User: How does this 67-residue minibinder sit on its target, a Xanthobacter head-tail adaptor protein?

Target: MRDVAVRAGALLEKLTIERGEAATGAYRNQVTVWTPRFDIRAELLEDVREEEPTEAGSRITIKASFLIRYVADLKMTDRLIWGGERFNIVGLKVLGRRQAIQIDAKRIGP

Starting binder: MRIFIRVERPPEDMYRLRRFLERKGGRQLADPYLFDMGDLDDYELGELLREIDDRFDARIYVFPENQ

Modelled complex:
Amino acid sequence: MRDVAVRAGALLEKLTIERGEAATGAYRNQVTVWTPRFDIRAELLEDVREEEPTEAGSRITIKASFLIRYVADLKMTDRLIWGGERFNIVGLKVLGRRQAIQIDAKRIGP
Amino acid sequence: MRIFIRVERPPEDMYRLRRFLERKGGRQLADPYLFDMGDLDDYELGELLREIDDRFDARIYVFPENQ
Repeated sequence: MRDVAVRAGALLEKLTIERGEAATGAYRNQVTVWTPRFDIRAELLEDVREEEPTEAGSRITIKASFLIRYVADLKMTDRLIWGGERFNIVGLKVLGRRQAIQIDAKRIGP
Repeated sequence: MRIFIRVERPPEDMYRLRRFLERKGGRQLADPYLFDMGDLDDYELGELLREIDDRFDARIYVFPENQ
């Protein structure tokens, strides 16, 4: 037993991993340019809509968890594109022995 | 980015993992399986996780401050 195993038949979702790079904008300001780095297939483990309090009341957030095959070039500061929407990575579960990674992500507004 | 590591399945020698994390600048918190690693950039974090994966049979959860 032991670590969670990726099942190829369960990898039904497509994620695009984007990486931010600092650049100088038109007004000599610093901006982030997001570029796609790679696509991966993933199993969707959880897709949860939660109400979060704000100063103005509340908003709905979407949190999603994905299981992917191990990838060495995944960074905590990368973002995910899933279904055309953007998600920040809020945590990574590393299962050891280069088997699998669980990505916990939260949709970037609205 | 301030990084925390939570040990979810400890290795056989948890004391050795603790010493390793502390040598890398980590500080064990009140939860003995939770470590504040301080600020790490992407390169430092990647190297740390690779070393943990290479040296220890452990399951860990890595997350930034304010999660």

Expert: Its third strand pairs with the target's backbone at Leu92 and Val94, while its second helix reaches the target loops around Met76 and Arg97. All structures and binding outcomes here are computed predictions, not measurements.

User: Binder Asp54, on that helix, grazes target Arg98. Is p.Asp54Met an improvement?

Expert: No, predicted binding is neither better nor worse. Met54 makes a backbone hydrogen bond to target Arg97, but the start remains the running best.

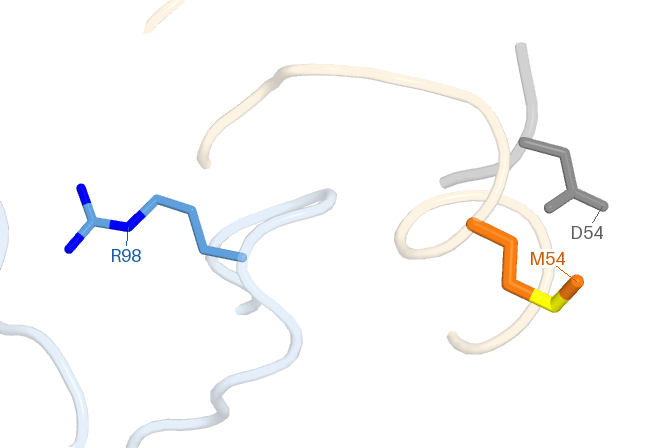
p.Asp54Met beside target Arg98, with the old side chain gray, the new orange and the target blue. Here and below, any dashes link polar atoms that lie close in one sampled model; the discussion ignores those that don't recur across predictions.

User: Binder Asp53 touches target Gly96, Arg59 pairs with target Asp3, and Ile60 with target Val94. Does p.Asp53Trp/p.Arg59Val/p.Ile60Arg make a better binder?

Expert: No, a worse one in the prediction. No reliable placement emerges, leaving the cause unclear.

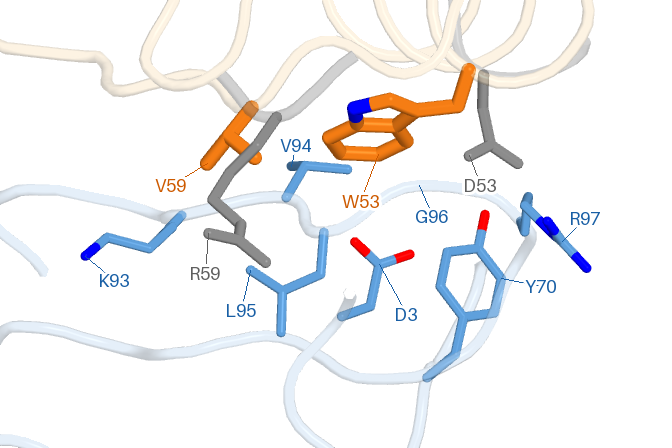
p.Asp53Trp/p.Arg59Val overlaid on the earlier pose, near target Asp3 and Gly96.

User: Binder Asp53 meets target Gly96, Tyr61 hydrogen-bonds to target Asp104, and Val62 touches target Met76. Does p.Asp53Ala/p.Tyr61Arg/p.Val62Leu strengthen binding?

Expert: No, predicted binding gets weaker. The pose is uncertain; losing the tyrosine ring may contribute.

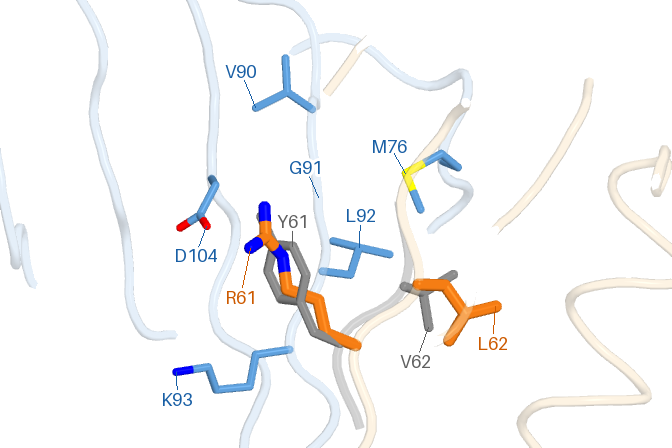
p.Tyr61Arg/p.Val62Leu overlaid on the earlier pose, near target Met76 and Asp104.

User: Binder Arg50 sits near target Arg98, Ala58 skims target Leu95, and Tyr61 covers target Gly91 through Lys93. Could p.Arg50Glu/p.Ala58Tyr/p.Tyr61Glu weaken the interaction?

Expert: Yes, it is expected to weaken it greatly. No dependable pose results, though Glu61 might repel target Asp104.

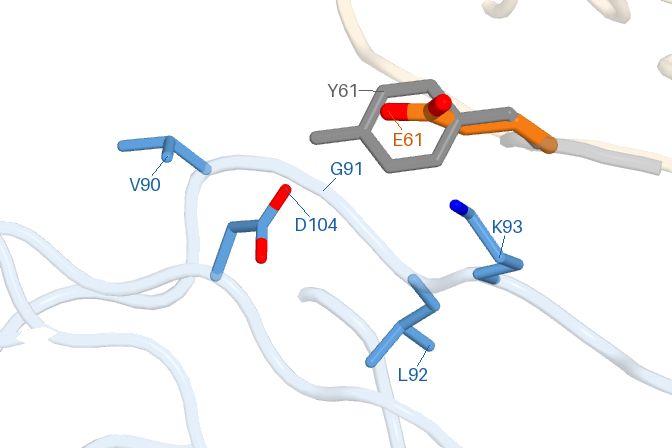
p.Tyr61Glu overlaid on the earlier pose, near target Lys93 and Asp104.

User: Binder Glu8 and Arg59 form salt bridges with target Lys93 and Asp3 respectively, and binder Pro64 brushes target Val90. True or false: p.Glu8Asp/p.Arg59Pro/p.Pro64Ala binds less tightly than the running best.

Expert: True, far less tightly by prediction. Its placement is unresolved; proline, lacking a backbone NH, may distort the pairing strand.

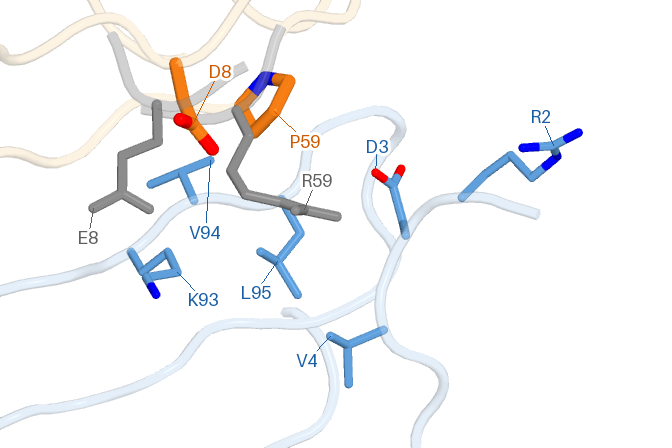
p.Glu8Asp/p.Arg59Pro overlaid on the earlier pose, near target Asp3 and Lys93.

User: Binder Arg50 faces target Arg98, while binder Arg59 and Tyr61 both touch target Lys93. How would p.Arg50Gln/p.Arg59Leu/p.Tyr61Leu change engagement?

Expert: It sharply weakens modelled engagement. The pose is unreliable, perhaps because leucines cannot supply the former side-chain hydrogen bonds.

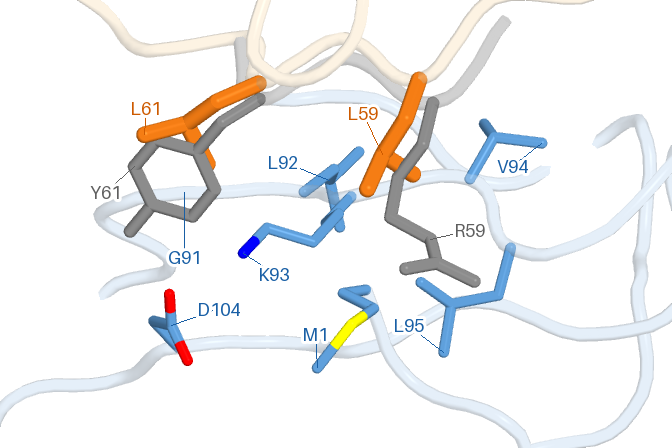
p.Arg59Leu/p.Tyr61Leu near target Lys93, Leu95 and Asp104.

User: Binder Arg59 contacts target Arg2, Asp3, Lys93 and Leu95. Does p.Arg59Asp alone represent an improvement?

Expert: Yes, a large predicted improvement, making it the running best. Asp59 rests against target Leu95, and both it and binder Ala58 hydrogen-bond to the backbone of target Gly96, although binder Asp53 loses its Gly96 contact and its bond to target Arg97. A short acid plausibly suits this largely basic neighbourhood.

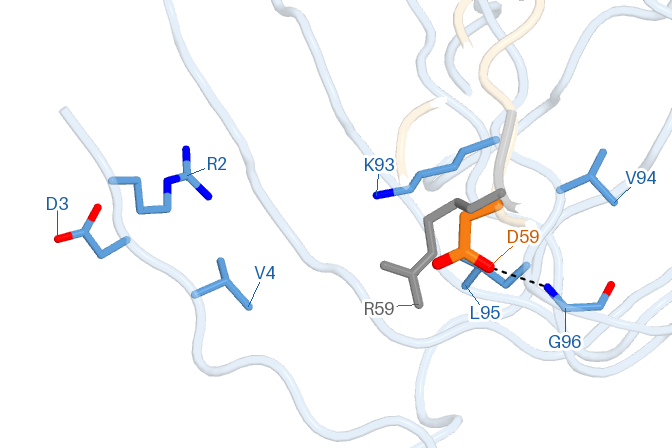
p.Arg59Asp near target Arg2, Asp3, Leu95 and Gly96.

User: Binder Tyr61 lies across the target strand and hydrogen-bonds to its Asp104. Does p.Tyr61Phe make a better binder?

Expert: No, a much worse one is predicted, with no trustworthy pose. Only the hydroxyl is removed, suggesting that its bond to target Asp104 anchors the interface.

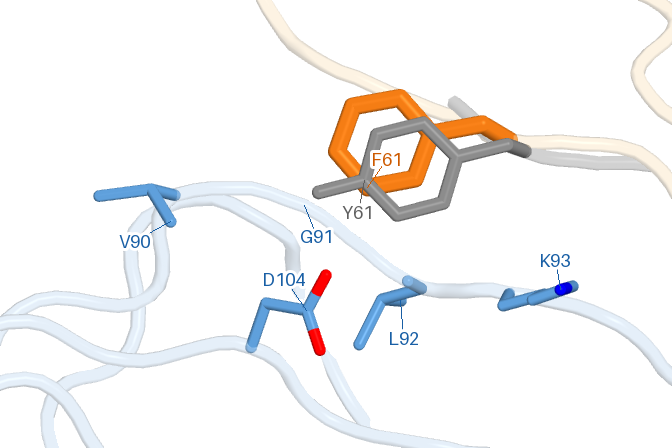
p.Tyr61Phe near target Gly91, Lys93 and Asp104.

User: Binder Met1 touches target Met76 and Thr77, binder Asp53 now forms a salt bridge with target Arg98, and Ile60 pairs with target Val94. Does p.Met1Leu/p.Asp53Val/p.Ile60Leu strengthen binding?

Expert: Yes, predicted binding strengthens, and this becomes the running best. Leu1 makes little contact, Leu60 keeps the pairing and adds packing, and Val53 nestles against target Tyr70, Val94 and Arg98. That patch may prefer a nonpolar partner, though no replacement is isolated.

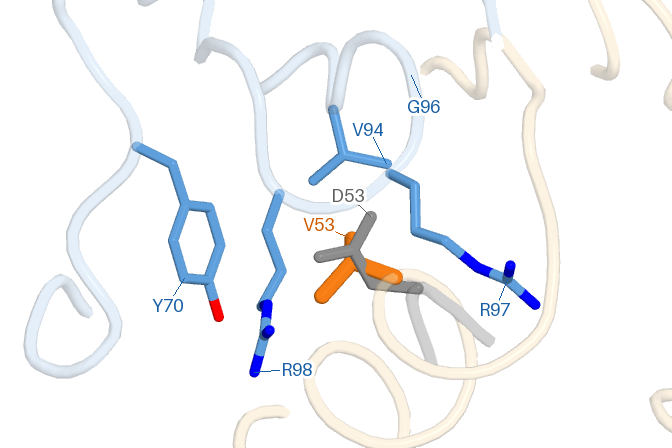
p.Asp53Val near target Tyr70, Val94 and Arg98.

User: Binder Leu1 grazes target Met76, Arg50 grazes target Tyr70, and Leu60 leans on target Val94. Could p.Leu1Met/p.Arg50Glu/p.Leu60Ile weaken the interaction?

Expert: Unlikely; it is expected to stay similar, so the running best stands. Binder Met1 regains its packing and Glu50 bonds with target Tyr70 and Arg98. Losses may offset this: binder Ile60 packs less, and binder Asp54 loses a backbone bond to target Arg97.

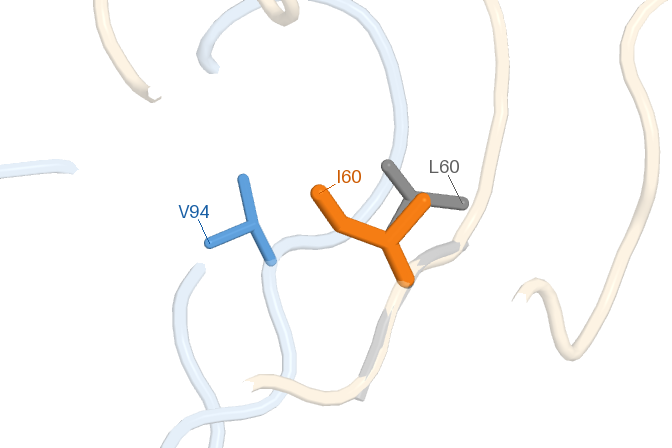
p.Leu60Ile beside target Val94.

User: Binder Val53 and Leu60 touch target Val94, and binder Val62 touches target Met76. True or false: p.Val53Leu/p.Leu60Ile/p.Val62Met binds less tightly.

Expert: False; it is predicted to bind more tightly and becomes the running best. Ile60 and Met62 preserve strand pairing, while Leu53 keeps valine's contacts and also reaches target Arg97. Binder Leu49, Phe56 and Pro64 gain contacts too. Leucine may fill the patch better, but the credit belongs to the set.

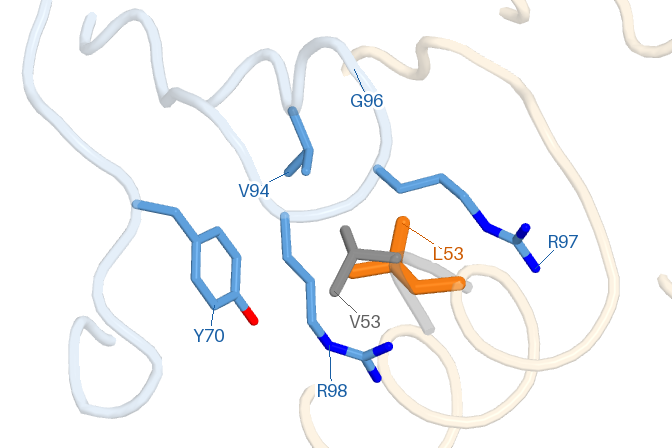
p.Val53Leu near target Tyr70, Val94, Arg97 and Arg98.

User: Binder Ile60 and Met62 pair with the target strand, and Gln67 touches target Val90. How would p.Ile60Thr/p.Met62Ser/p.Gln67Leu change engagement?

Expert: It greatly weakens predicted engagement. Pairing survives, but Leu67 has no lasting contact and binder Leu53 lets go of target Arg97. Small polar side chains may support the strand poorly.

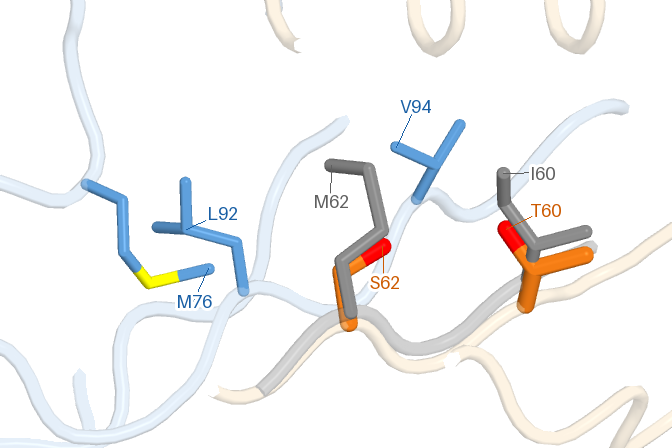
p.Ile60Thr/p.Met62Ser near target Met76, Leu92 and Val94.

User: Binder Leu45 rests on target Met76, Arg55 skims target Arg97, and Phe63 skims target Val90. Is p.Leu45Lys/p.Arg55Gly/p.Phe63Tyr an improvement?

Expert: No, a large predicted regression. Lys45 touches target Met76 and Thr77, Gly55 makes no stable contact, and Tyr63 stays peripheral. A charge beside methionine, or a helix loosened by glycine, could be responsible.

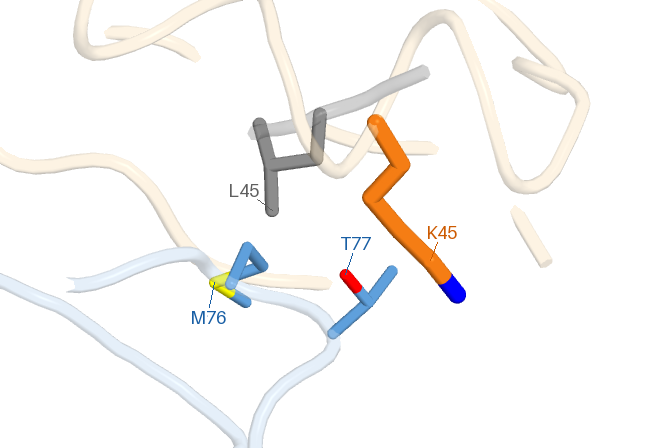
p.Leu45Lys near target Met76 and Thr77, with the old binder overlaid on the new pose.

User: Binder Asp57, in a loop, brushes target Arg97. Does p.Asp57Glu make a better binder?

Expert: No, it is essentially no different in the prediction and is not kept. Glu57 only grazes target Met1 and Arg97, so its length probably matters little.

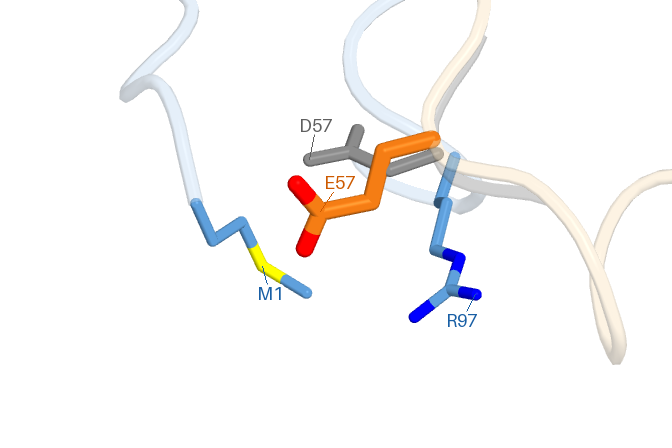
p.Asp57Glu near target Met1 and Arg97.

User: Binder Arg9 lies against target Arg2, Met62 pairs with target Leu92, and Asn66 has no regular partner. Does p.Arg9Glu/p.Met62Val/p.Asn66Asp strengthen binding?

Expert: No, computed binding gets weaker. Glu9 hardly reaches target Arg2, and Asp66 stays free. Val62 adds contact with target Met76, but binder Leu49 loses target Val94, which may outweigh any relief of charge repulsion.

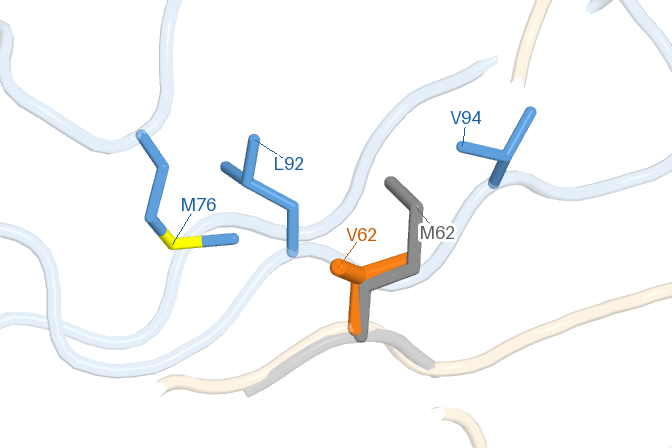
p.Met62Val near target Met76, Leu92 and Val94.

User: Binder Asp59 now forms a salt bridge with target Arg2 besides bonding to target Gly96. Could p.Asp59Met weaken the interaction?

Expert: Yes, severe weakening is predicted. Met59 lies against target Lys93 and Leu95 but makes neither polar link, suggesting that packing cannot replace the carboxylate.

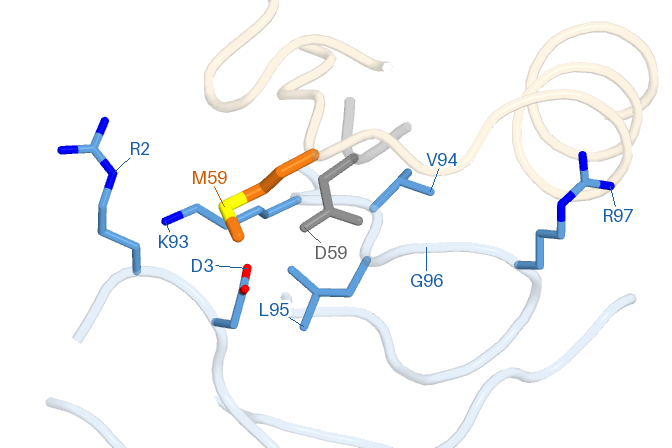
p.Asp59Met near target Arg2, Lys93, Leu95 and Gly96.

User: Binder Glu8, on the first strand, forms a salt bridge with target Lys93. True or false: p.Glu8Met binds less tightly.

Expert: False; predicted binding is roughly equal, and Glu8 stays. Met8 still touches that lysine, so the charge pair appears dispensable.

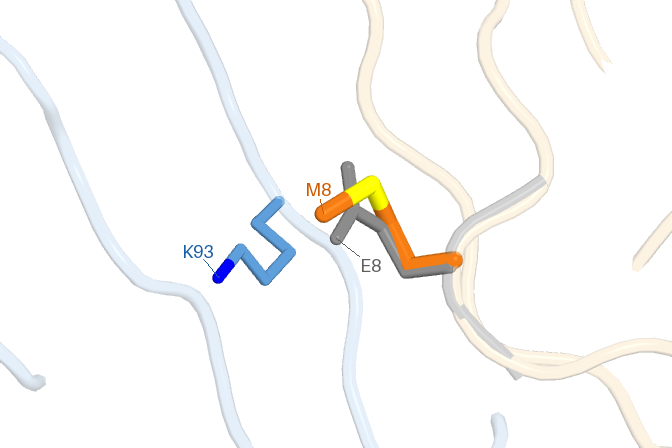
p.Glu8Met beside target Lys93.

User: Binder Leu49 touches target Val94, Phe56 makes a backbone bond to target Arg97, and Tyr61 bonds to target Asp104. How would p.Leu49His/p.Phe56Tyr/p.Tyr61Arg change engagement?

Expert: It weakens modelled engagement drastically. The pose is uncertain, as in every variant lacking Tyr61, though the other replacements may contribute.

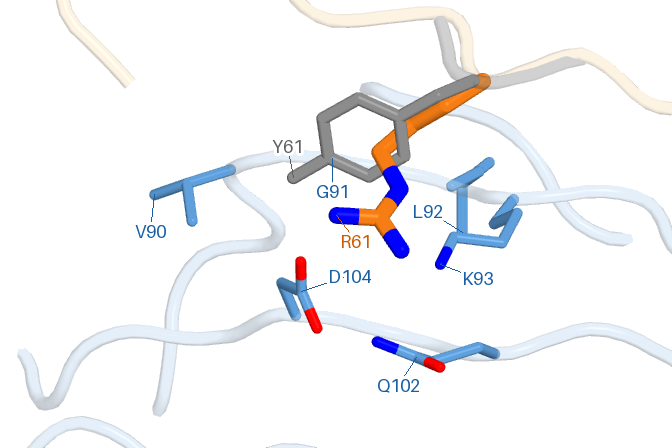
p.Tyr61Arg overlaid on the earlier pose, near target Lys93 and Asp104.

User: Which design ranks best overall?

Expert: The one carrying p.Met1Leu/p.Asp53Leu/p.Arg59Asp/p.Val62Met, predicted to bind far better than the start, with a confidently modelled interface.

Its sequence: LRIFIRVERPPEDMYRLRRFLERKGGRQLADPYLFDMGDLDDYELGELLREILDRFDADIYMFPENQ

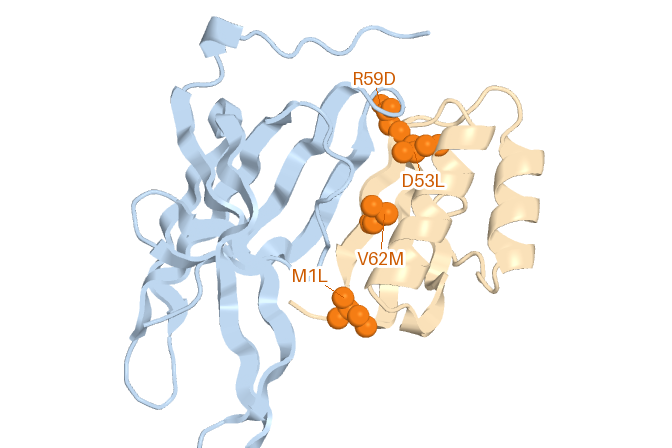
The final complex, with the target pale blue, the binder pale orange and side chains differing from the start as orange spheres.

User: What does this target want from a binder?

Expert: The predictions favor a strand paired with target Leu92 and Val94, carrying tyrosine at 61 to reach target Asp104 and aspartate at 59 to meet target Arg2 and Gly96. Single replacements support both choices.

Less directly, combined replacements favor nonpolar binder residues: Leu53 against target Tyr70 and Val94, Leu45 against target Met76, Leu49 against target Val94, and Ile60 and Met62 along the strand. Binder positions 8, 54 and 57 tolerate the replacements tried. The predictions argue against losing the hydroxyl at 61 or the acid at 59 and, more tentatively, against small polar residues at 60 and 62, a charge at 45 or glycine within the helix.